A glutamate on a loop of the target, a type II toxin-antitoxin system PemK/MazF family toxin from Ellagibacter, is the landmark of this site: several residues of the starting nanobody meet it. Nearby lie a strand bearing a histidine and a tyrosine, and an acidic stretch near the N-terminus. All the structures and binding effects described here are computed, and none has been measured.

Target: MICEQGEVLYVDFEPHVGHEPAKYRPAIVLSADAFNRVSSMTVVAPITSTDNGYPMHSKIDCEDVSGFACVEQMKAVDLNARKCKHVGYAEEQQMNALLSLAGAVFGI

Starting nanobody: QVQLQESGGGLVQAGGSLRLSCAASGHTSSLTSVGWFRQAPGKEREFVGAIYLRHGRTSYADSVKDRFTISRDNAKNTVYLEMNNLKPEDTAVYYCAASEKRLSKLYLQDKYDYWGQGTQVTVSS

Predicted structure:
């Protein structure tokens, strides 16, 4: 399935073998829709429940998921090779702030 | 534009079941979610449940959880509300609503752009 920018989901980030139980962690899709349509990889940032005041962390609220996206830990993952559970979309203003922060990582 | 039409309402005895349909027409490919809301006489309109059309995840109000089920038929542009074990307090006008926005919270009625006319559900004791 092709994910959309701003989508919040639970992802099993560990390699999955056989019928091992998934260890889901919440994450948010950073990569743009156009990139997601042409790439096997999706750029995500994990969401933590802990507010430690780190400036690269940005507030995310989506349905029953509430936490902080860790932009400094963004990474490309193959979501088709992993167990995922869809949650919904991040708040619009929160997503705008998150994307500005991600842009700052690259100096743009 | 999108038009929504509810159907399937009526009178049912307590403990009974009913299935509502929400048929969408027009520019339906832009829709991201469909929600069900209800309004009893003298009360504010309240959230019942909703579905993200793309991946099918559902969300329900606590009062109807485990009794109501939302499903979709994307080929027919139709969303269903299956209501089981109905109670007199479920008596209301039921509305379907649809949004083109990527919603963070499905229960916020102000985020829905299109609304149906409503269908009456009456649960007798």
């Amino acid at each position: 399935m092709i994910c959309e920018q701003g989508e919040v989901l639970y992802v099993d980030f560990e390699p999955h073998v056989g019928h091992e139980p998934a260890k889901y962690r919440p994450a948010i899709v950073l990569s743009a829709d156009a990139f997601n349509r042409v790439s096997s990889m999706t750029v995500v940032a994990p969401i933590t429940s802990t507010d430690n005041g780190y400036p690269m962390h940005s507030k995310i609220d989506c349905e029953d998921v509430s936490g902080f996206a860790c932009v400094e830990q963004m990474k490309a993952v193959d979501l088709n090779a992993r167990k995922c559970k869809h949650v919904g979309y991040a708040e619009e203003q929160q997503m705008n702030a998150l994307l500005s922060l991600a842009g700052a990582v690259f100096g743009i | 534009q999108v038009q929504l039409q509810e159907s399937g309402g009526g009178l049912v005895q307590a403990g009974g079941s009913l299935r509502l349909s929400c048929a969408a027409s027009g520019h339906t490919s832009s829709l991201t979610s469909v929600g069900w809301f209800r309004q009893a006489p003298g009360k504010e309109r309240e959230f019942v449940g909703a579905i993200y059309l793309r991946h099918g995840r559902t969300s329900y109000a606590d009062s109807v959880k485990d009794r109501f089920t939302i499903s979709r038929d994307n080929a027919k542009n139709t969303v269903y509300l299956e209501m089981n074990n109905l109670k007199p307090e479920d008596t209301a006008v039921y509305y379907c609503a649809a949004s083109e926005k990527r919603l963070s919270k499905l229960y916020l009625q102000d985020k829905y752009d299109y609304w149906g006319q409503g269908t009456q559900v009456t649960v007798s004791s």

Numbering runs sequentially along each chain, without an antibody scheme. Every swap is in the binder, whose binding loops are CDR1, CDR2 and CDR3. Each candidate is made from, and compared with, the running best, initially the starting nanobody.

Problem 1. What does Tyr52Arg/Leu106Glu, spanning CDR2 and CDR3, do to the interface?

Solution. It is predicted to be severely damaging, and is dropped. Binder Tyr52 hydrogen-bonds to target Glu63 and lies against Gly88 and Tyr89, while binder Leu106 meets Glu63 with its backbone and through packing. The candidate cannot be placed reliably. Losing the ring or bringing two carboxylates together could be responsible.

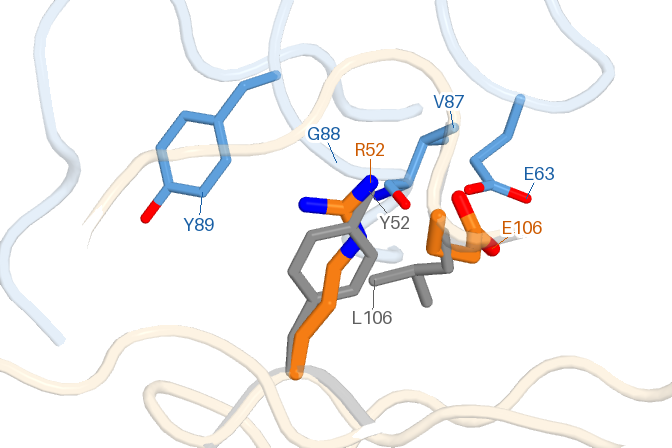
Tyr52Arg/Leu106Glu overlaid on the earlier pose, with old side chains gray, new ones orange and target Glu63, Gly88 and Tyr89 blue. These views use one predicted model apiece and draw its polar contacts as dashes; the discussion ignores those that don't recur across predictions.

Problem 2. How does Tyr52Ser/Arg57Leu in CDR2 fare together with Leu103Phe in CDR3?

Solution. Computed binding goes down sharply, with no dependable pose. Serine keeps a hydroxyl but lacks the reach of Tyr52, and leucine cannot reproduce the salt bridge from binder Arg57 to target Asp64. Binder Leu103 only grazed target Tyr89. The effects cannot be separated, and the starting design stays.

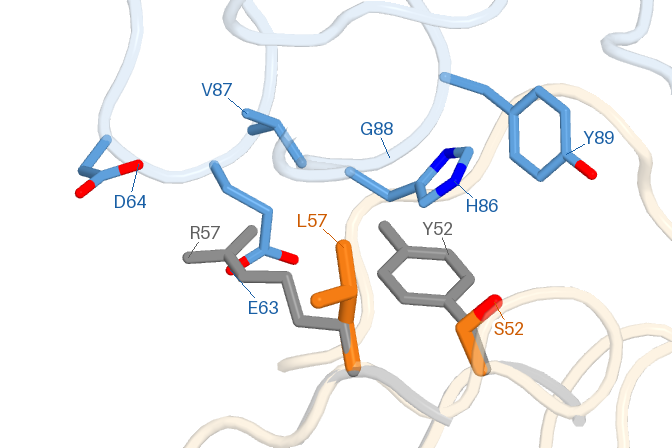
Arg57Leu and Tyr52Ser overlaid on the earlier pose, near target Glu63, Asp64, Val87 and Tyr89.

Problem 3. What follows from Arg57Thr/Arg102Lys, which replaces an arginine in both CDR2 and CDR3?

Solution. The modelled interface improves, and this becomes the running best. Binder position 57 gives up target Asp64 and Val87 for a hydrogen bond to the His86 backbone. Binder Lys102 still rests on target Tyr89 but loses the arginine's salt bridges to Glu4 and Asp33 and its bond to the Gln5 backbone. These contacts do not explain the gain, but the lost salt bridges are evidently dispensable.

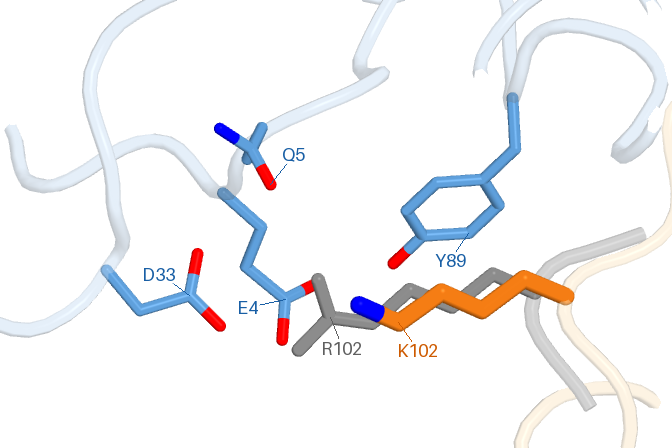
Arg102Lys with target Glu4, Gln5, Asp33 and Tyr89.

Problem 4. What is the effect of Tyr52Phe/Ser104Ile, which removes hydroxyls from CDR2 and CDR3?

Solution. The pair is expected to reduce affinity greatly and is discarded, with no trustworthy pose. Phenylalanine cannot make the Tyr52 hydrogen bond to target Glu63. Binder Ser104 sits against target Ala90 and Glu91 and bonds backbone to backbone with Glu63, so a branched isoleucine may crowd that spot. Either swap could be the cause.

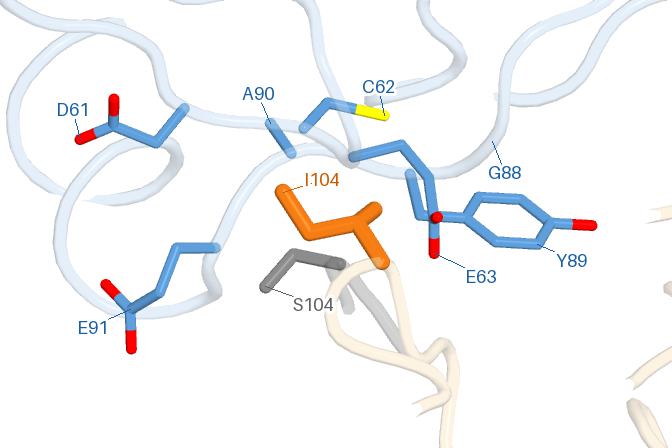
Ser104Ile overlaid on the earlier pose, near target Glu63, Ala90 and Glu91.

Problem 5. How does the binder respond to Thr32Arg in CDR1?

Solution. This swap is predicted to boost binding and is carried forward. The threonine had no lasting contact, whereas the long, positive arginine forms a salt bridge with target Glu4. Binder Ser59 also regains a hydrogen bond to target Glu63. Either contact may contribute.

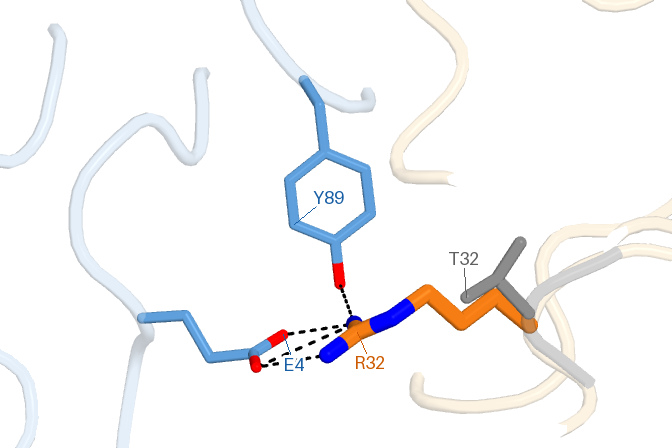
Thr32Arg with target Glu4 and Tyr89.

Problem 6. What happens with Lys111Arg in CDR3, which preserves the charge?

Solution. The modelled interface deteriorates badly, so Lys111 stays. The lysine had no stable contact, and the arginine merely brushes target Glu91. Elsewhere, binder Ser59 and Ser104 lose their hydrogen bonds to target Glu63, and Ser104 leaves Glu91. New packing on target Met1, Glu4 and His86 does not compensate. The bulkier group may shift CDR3 indirectly.

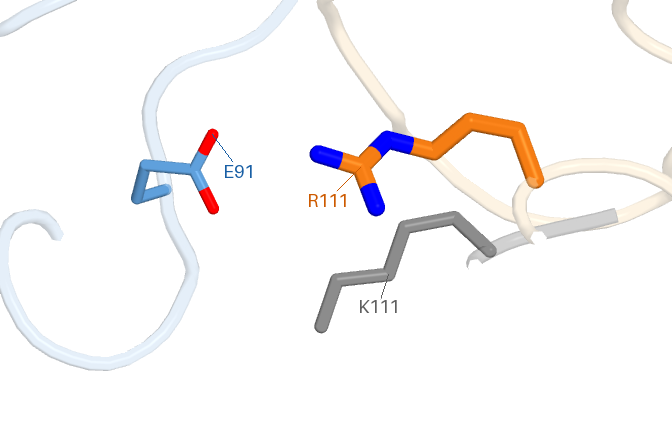
Lys111Arg with target Glu91.

Problem 7. What comes of Tyr52Val in CDR2 combined with Leu103Asn in CDR3?

Solution. The combination is predicted to diminish binding steeply and is set aside. No reliable pose emerges. Valine offers neither a hydroxyl for target Glu63 nor a flat face for Gly88 and Tyr89. Since binder Leu103 had little contact to lose, position 52 is the likelier cause, though it is not isolated here.

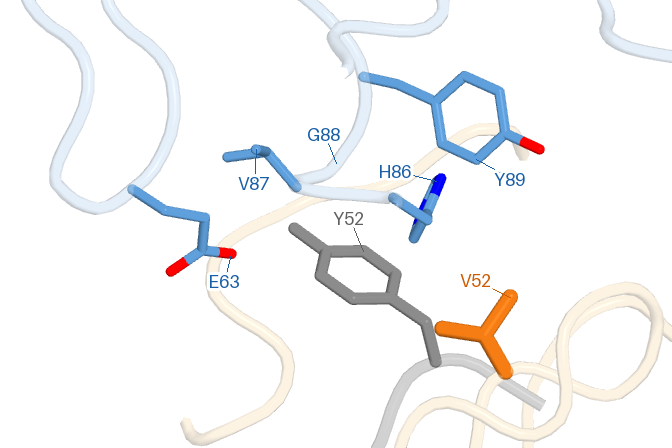
Tyr52Val with target Glu63, His86, Gly88 and Tyr89.

Problem 8. How does Thr57Asn/Lys105Arg/Leu106Arg, across CDR2 and CDR3, compare?

Solution. Computed binding goes down, and the running best stands. Binder Asn57 adds a bond to the target's Val87 backbone, Arg105 skims Asp61 and Glu63, and Arg106 replaces leucine packing with a salt bridge to Glu63. Binder Ser59, however, loses its bond to that glutamate. The new charges may compete with an existing partner, though no swap can be singled out.

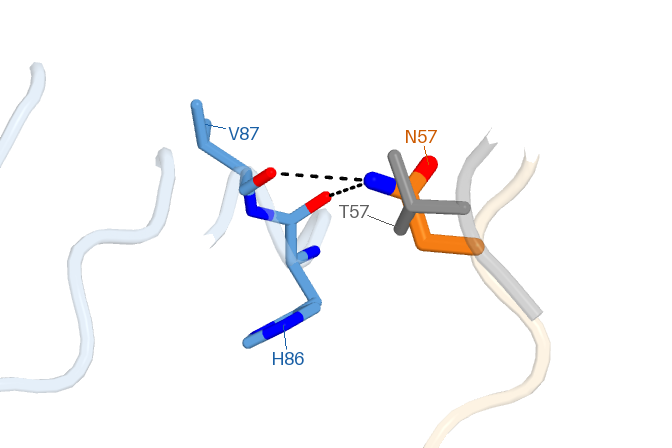
Thr57Asn with target His86 and Val87.

Problem 9. What does Thr58Ile/Ser59His in CDR2 do alongside Tyr107Arg in CDR3?

Solution. The set is predicted to be advantageous, and all three swaps are kept. Binder position 58 stays off the target, His59 trades the serine's hydrogen bond for a light touch on target Glu63, and Arg107 newly brushes it. Packing on Glu63 passes from binder Leu106 to Lys105. Extra positive charge may suit this acidic surface, but the contacts give no clear explanation.

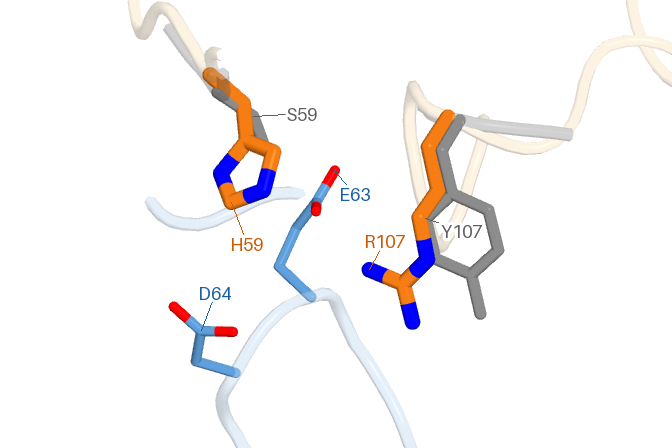
Ser59His and Tyr107Arg with target Glu63 and Asp64.

Problem 10. What results from His55Gln in CDR2 with Asp110Ser in CDR3?

Solution. The pair is expected to enhance affinity and joins the running best. Binder His55 bonded to target Glu7 and leaned on His86. Glutamine, a flexible donor and acceptor, hydrogen-bonds to Glu7, His86 and Tyr89, and binder Thr57 gains a bond to His86. Position 110 makes no steady contact, but removing its negative charge may also help, so the credit is shared.

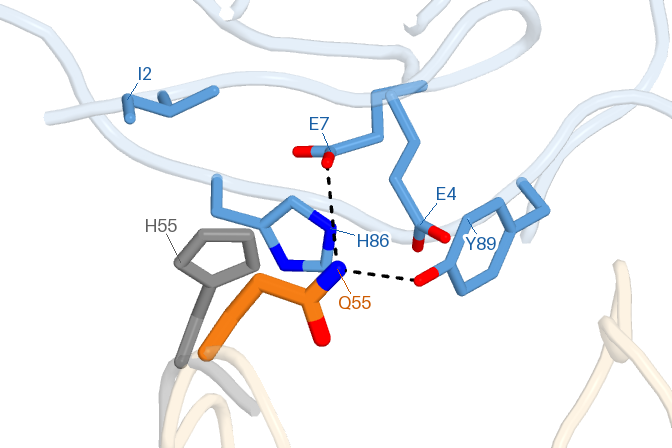
His55Gln with target Glu7, His86 and Tyr89.

Problem 11. Does the charge introduced by Gln109Glu in CDR3 matter?

Solution. It is predicted to be tolerated, with no real change, and is not adopted. Neither side chain holds a contact with the target, so the charge is probably too distant to count.

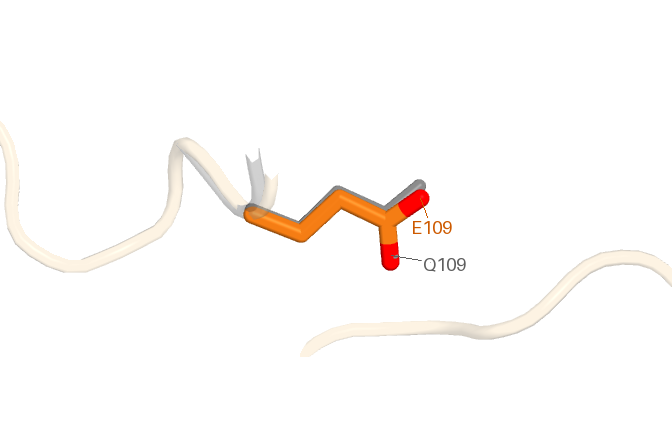
Gln109Glu, with no target residue close enough to be drawn.

Problem 12. What does the isomeric swap Leu106Ile do in CDR3?

Solution. It is predicted to diminish binding, so leucine remains. The backbone bond to target Glu63 survives, isoleucine adds packing there, and binder Ser104 gains contact with target Ala90. The contacts do not account for the loss; branching nearer the backbone might strain the loop.

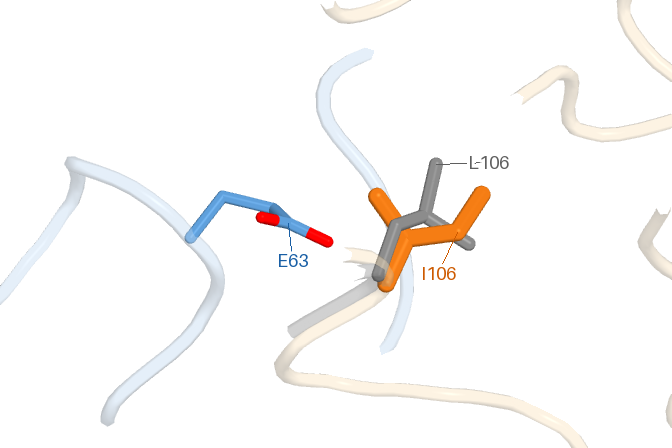
Leu106Ile with target Glu63.

Problem 13. How does a larger side chain, Leu103Tyr, fare in CDR3?

Solution. Computed binding is about level, and the running best is unchanged. Where leucine just grazed target Tyr89, tyrosine bonds to the Gln5 backbone and lies against Glu92 and Met95. Binder Ser104 meanwhile loses its backbone bond to target Glu63 and its packing on Glu91. The gains and losses seem to cancel.

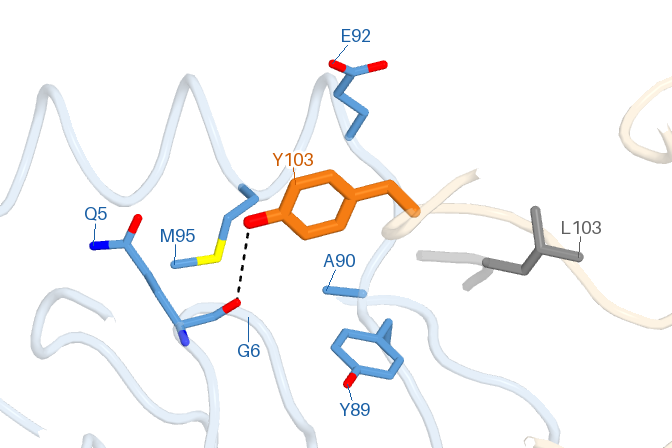
Leu103Tyr with target Gln5, Tyr89, Glu92 and Met95, the old binder overlaid on the new pose.

Problem 14. What happens when Arg32Ser shortens this CDR1 side chain?

Solution. The swap is predicted to be tolerated, without a gain, so arginine stays. Serine loses the salt bridge to target Glu4 and the hydrogen bond to Tyr89, which it now only skims. Although arginine improved on threonine earlier, its contacts appear optional in this design, perhaps because binder Arg54 also pairs with Glu4.

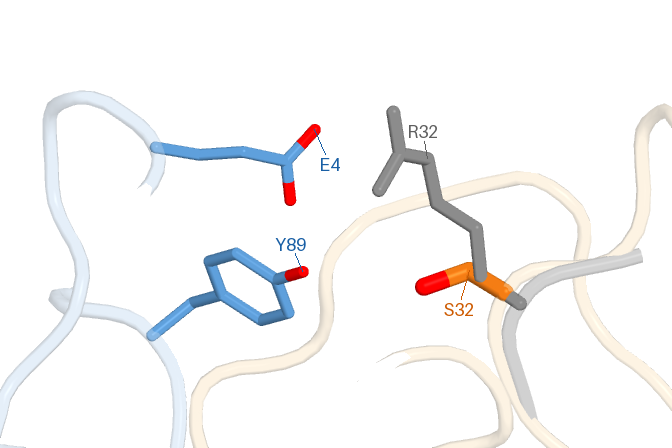
Arg32Ser with target Glu4 and Tyr89.

Problem 15. What does Tyr52Lys do on its own in CDR2?

Solution. It is predicted to be highly damaging and is rejected. Lysine bonds to target His86 and the Val87 backbone but abandons Glu63, Gly88 and Tyr89. Binder Gln55 and Thr57 lose bonds to His86, and His59 its bond to Val87. This isolated swap suggests that the tyrosine both bridges the site and positions its neighbours.

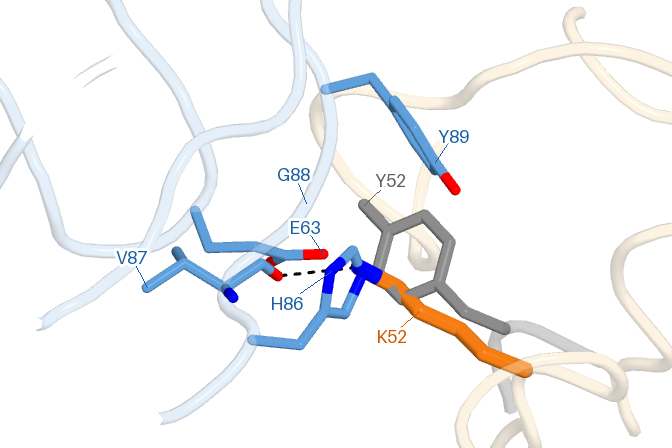
Tyr52Lys with target Glu63, His86, Val87 and Tyr89.

Problem 16. How does Tyr52Trp/Leu103Gly, enlarging a CDR2 side chain and removing one from CDR3, perform?

Solution. The modelled interface deteriorates sharply, and neither swap is kept. Tryptophan still covers target His86, Gly88 and Tyr89 but misses Glu63, and binder Ser104 also loses its backbone bond to Glu63. An aromatic ring alone may be insufficient, although Gly103, which touches the target only lightly, could also loosen CDR3.

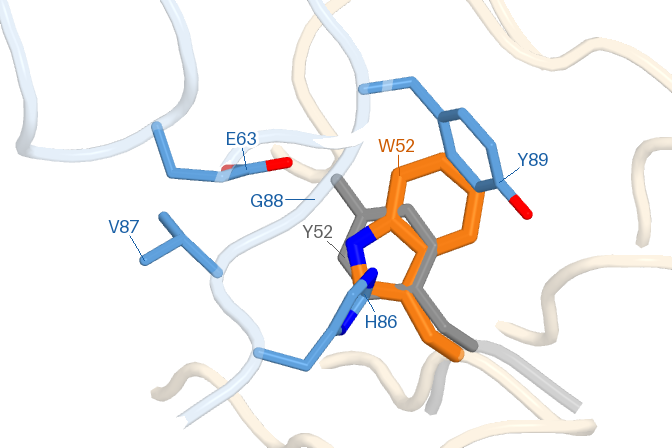
Tyr52Trp with target Glu63, His86, Gly88 and Tyr89.

Problem 17. What is the effect of histidines in CDR2 and CDR3, Thr57His/Leu106His?

Solution. They are expected to reduce affinity greatly and are dropped. Binder His106 adds a hydrogen bond and packing to target Glu63. Binder His57 bonds to the backbone of target His86 instead of its side chain, and binder Gln55 loses its His86 bond. Crowding there is possible, but the contacts hardly explain so large a fall.

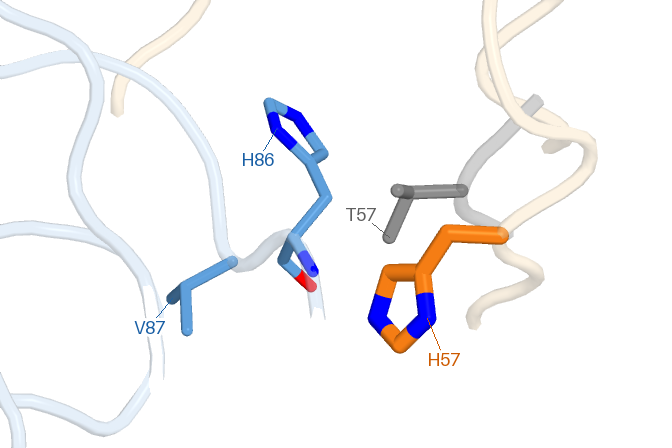
Thr57His with target His86 and Val87.

Problem 18. What does Arg32Tyr/Gln55His/His59Ser do, changing CDR1 and restoring two original CDR2 residues?

Solution. Computed binding goes down, leaving the running best in place. Binder Tyr32 replaces the salt bridge to target Glu4 with a hydrogen bond and packing. His55 keeps target Glu7 but loses the bonds to His86 and Tyr89, Ser59 lacks the histidine's bond to the Val87 backbone, and Thr57 loses its His86 bond. A thinner CDR2 network is a plausible cause, though no swap is isolated.

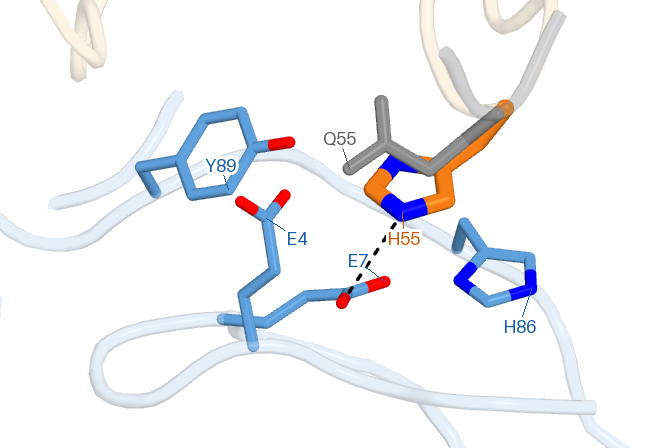
Gln55His with target Glu7, His86 and Tyr89.

The overall best is candidate 10, carrying Thr32Arg/His55Gln/Arg57Thr/Thr58Ile/Ser59His/Arg102Lys/Tyr107Arg/Asp110Ser. It is predicted to bind far better than the start, with a confidently modelled interface.

Final nanobody: QVQLQESGGGLVQAGGSLRLSCAASGHTSSLRSVGWFRQAPGKEREFVGAIYLRQGTIHYADSVKDRFTISRDNAKNTVYLEMNNLKPEDTAVYYCAASEKKLSKLRLQSKYDYWGQGTQVTVSS

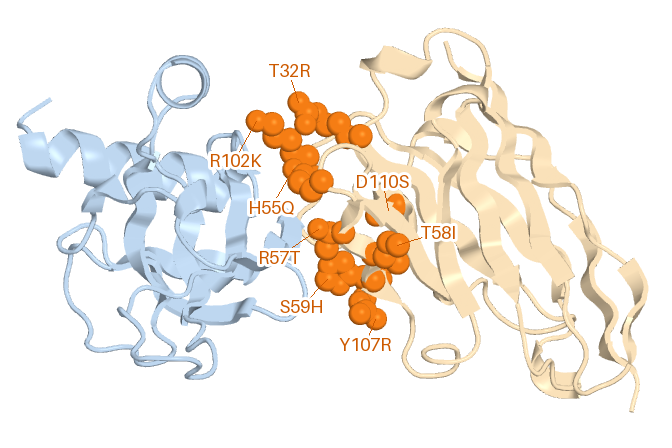
The whole final complex, with the target pale blue, the binder pale orange and side chains that differ from the start as orange spheres.

The predictions favor a binder built around Tyr52, whose hydroxyl reaches target Glu63 while its ring covers His86, Gly88 and Tyr89. Every candidate replacing it fares far worse, though only lysine is tested alone. Around it, they favor polar CDR2 side chains: Gln55 linking target Glu7, His86 and Tyr89, a small Thr57 at His86, and His59 at Glu63 and Val87. Binder Arg54, never varied, meets the acidic Glu4 and Glu7, while Arg32 there can give way to serine.

In CDR3, the favored design rests Lys102 on target Tyr89 and holds Glu63 through the backbones of a small Ser104 and of Leu106. Positions 103 and 109 allow some freedom. The predictions argue against isoleucine at 106, arginine at 111, and adding salt bridges or hydrogen bonds at the expense of the existing network around target Glu63 and His86.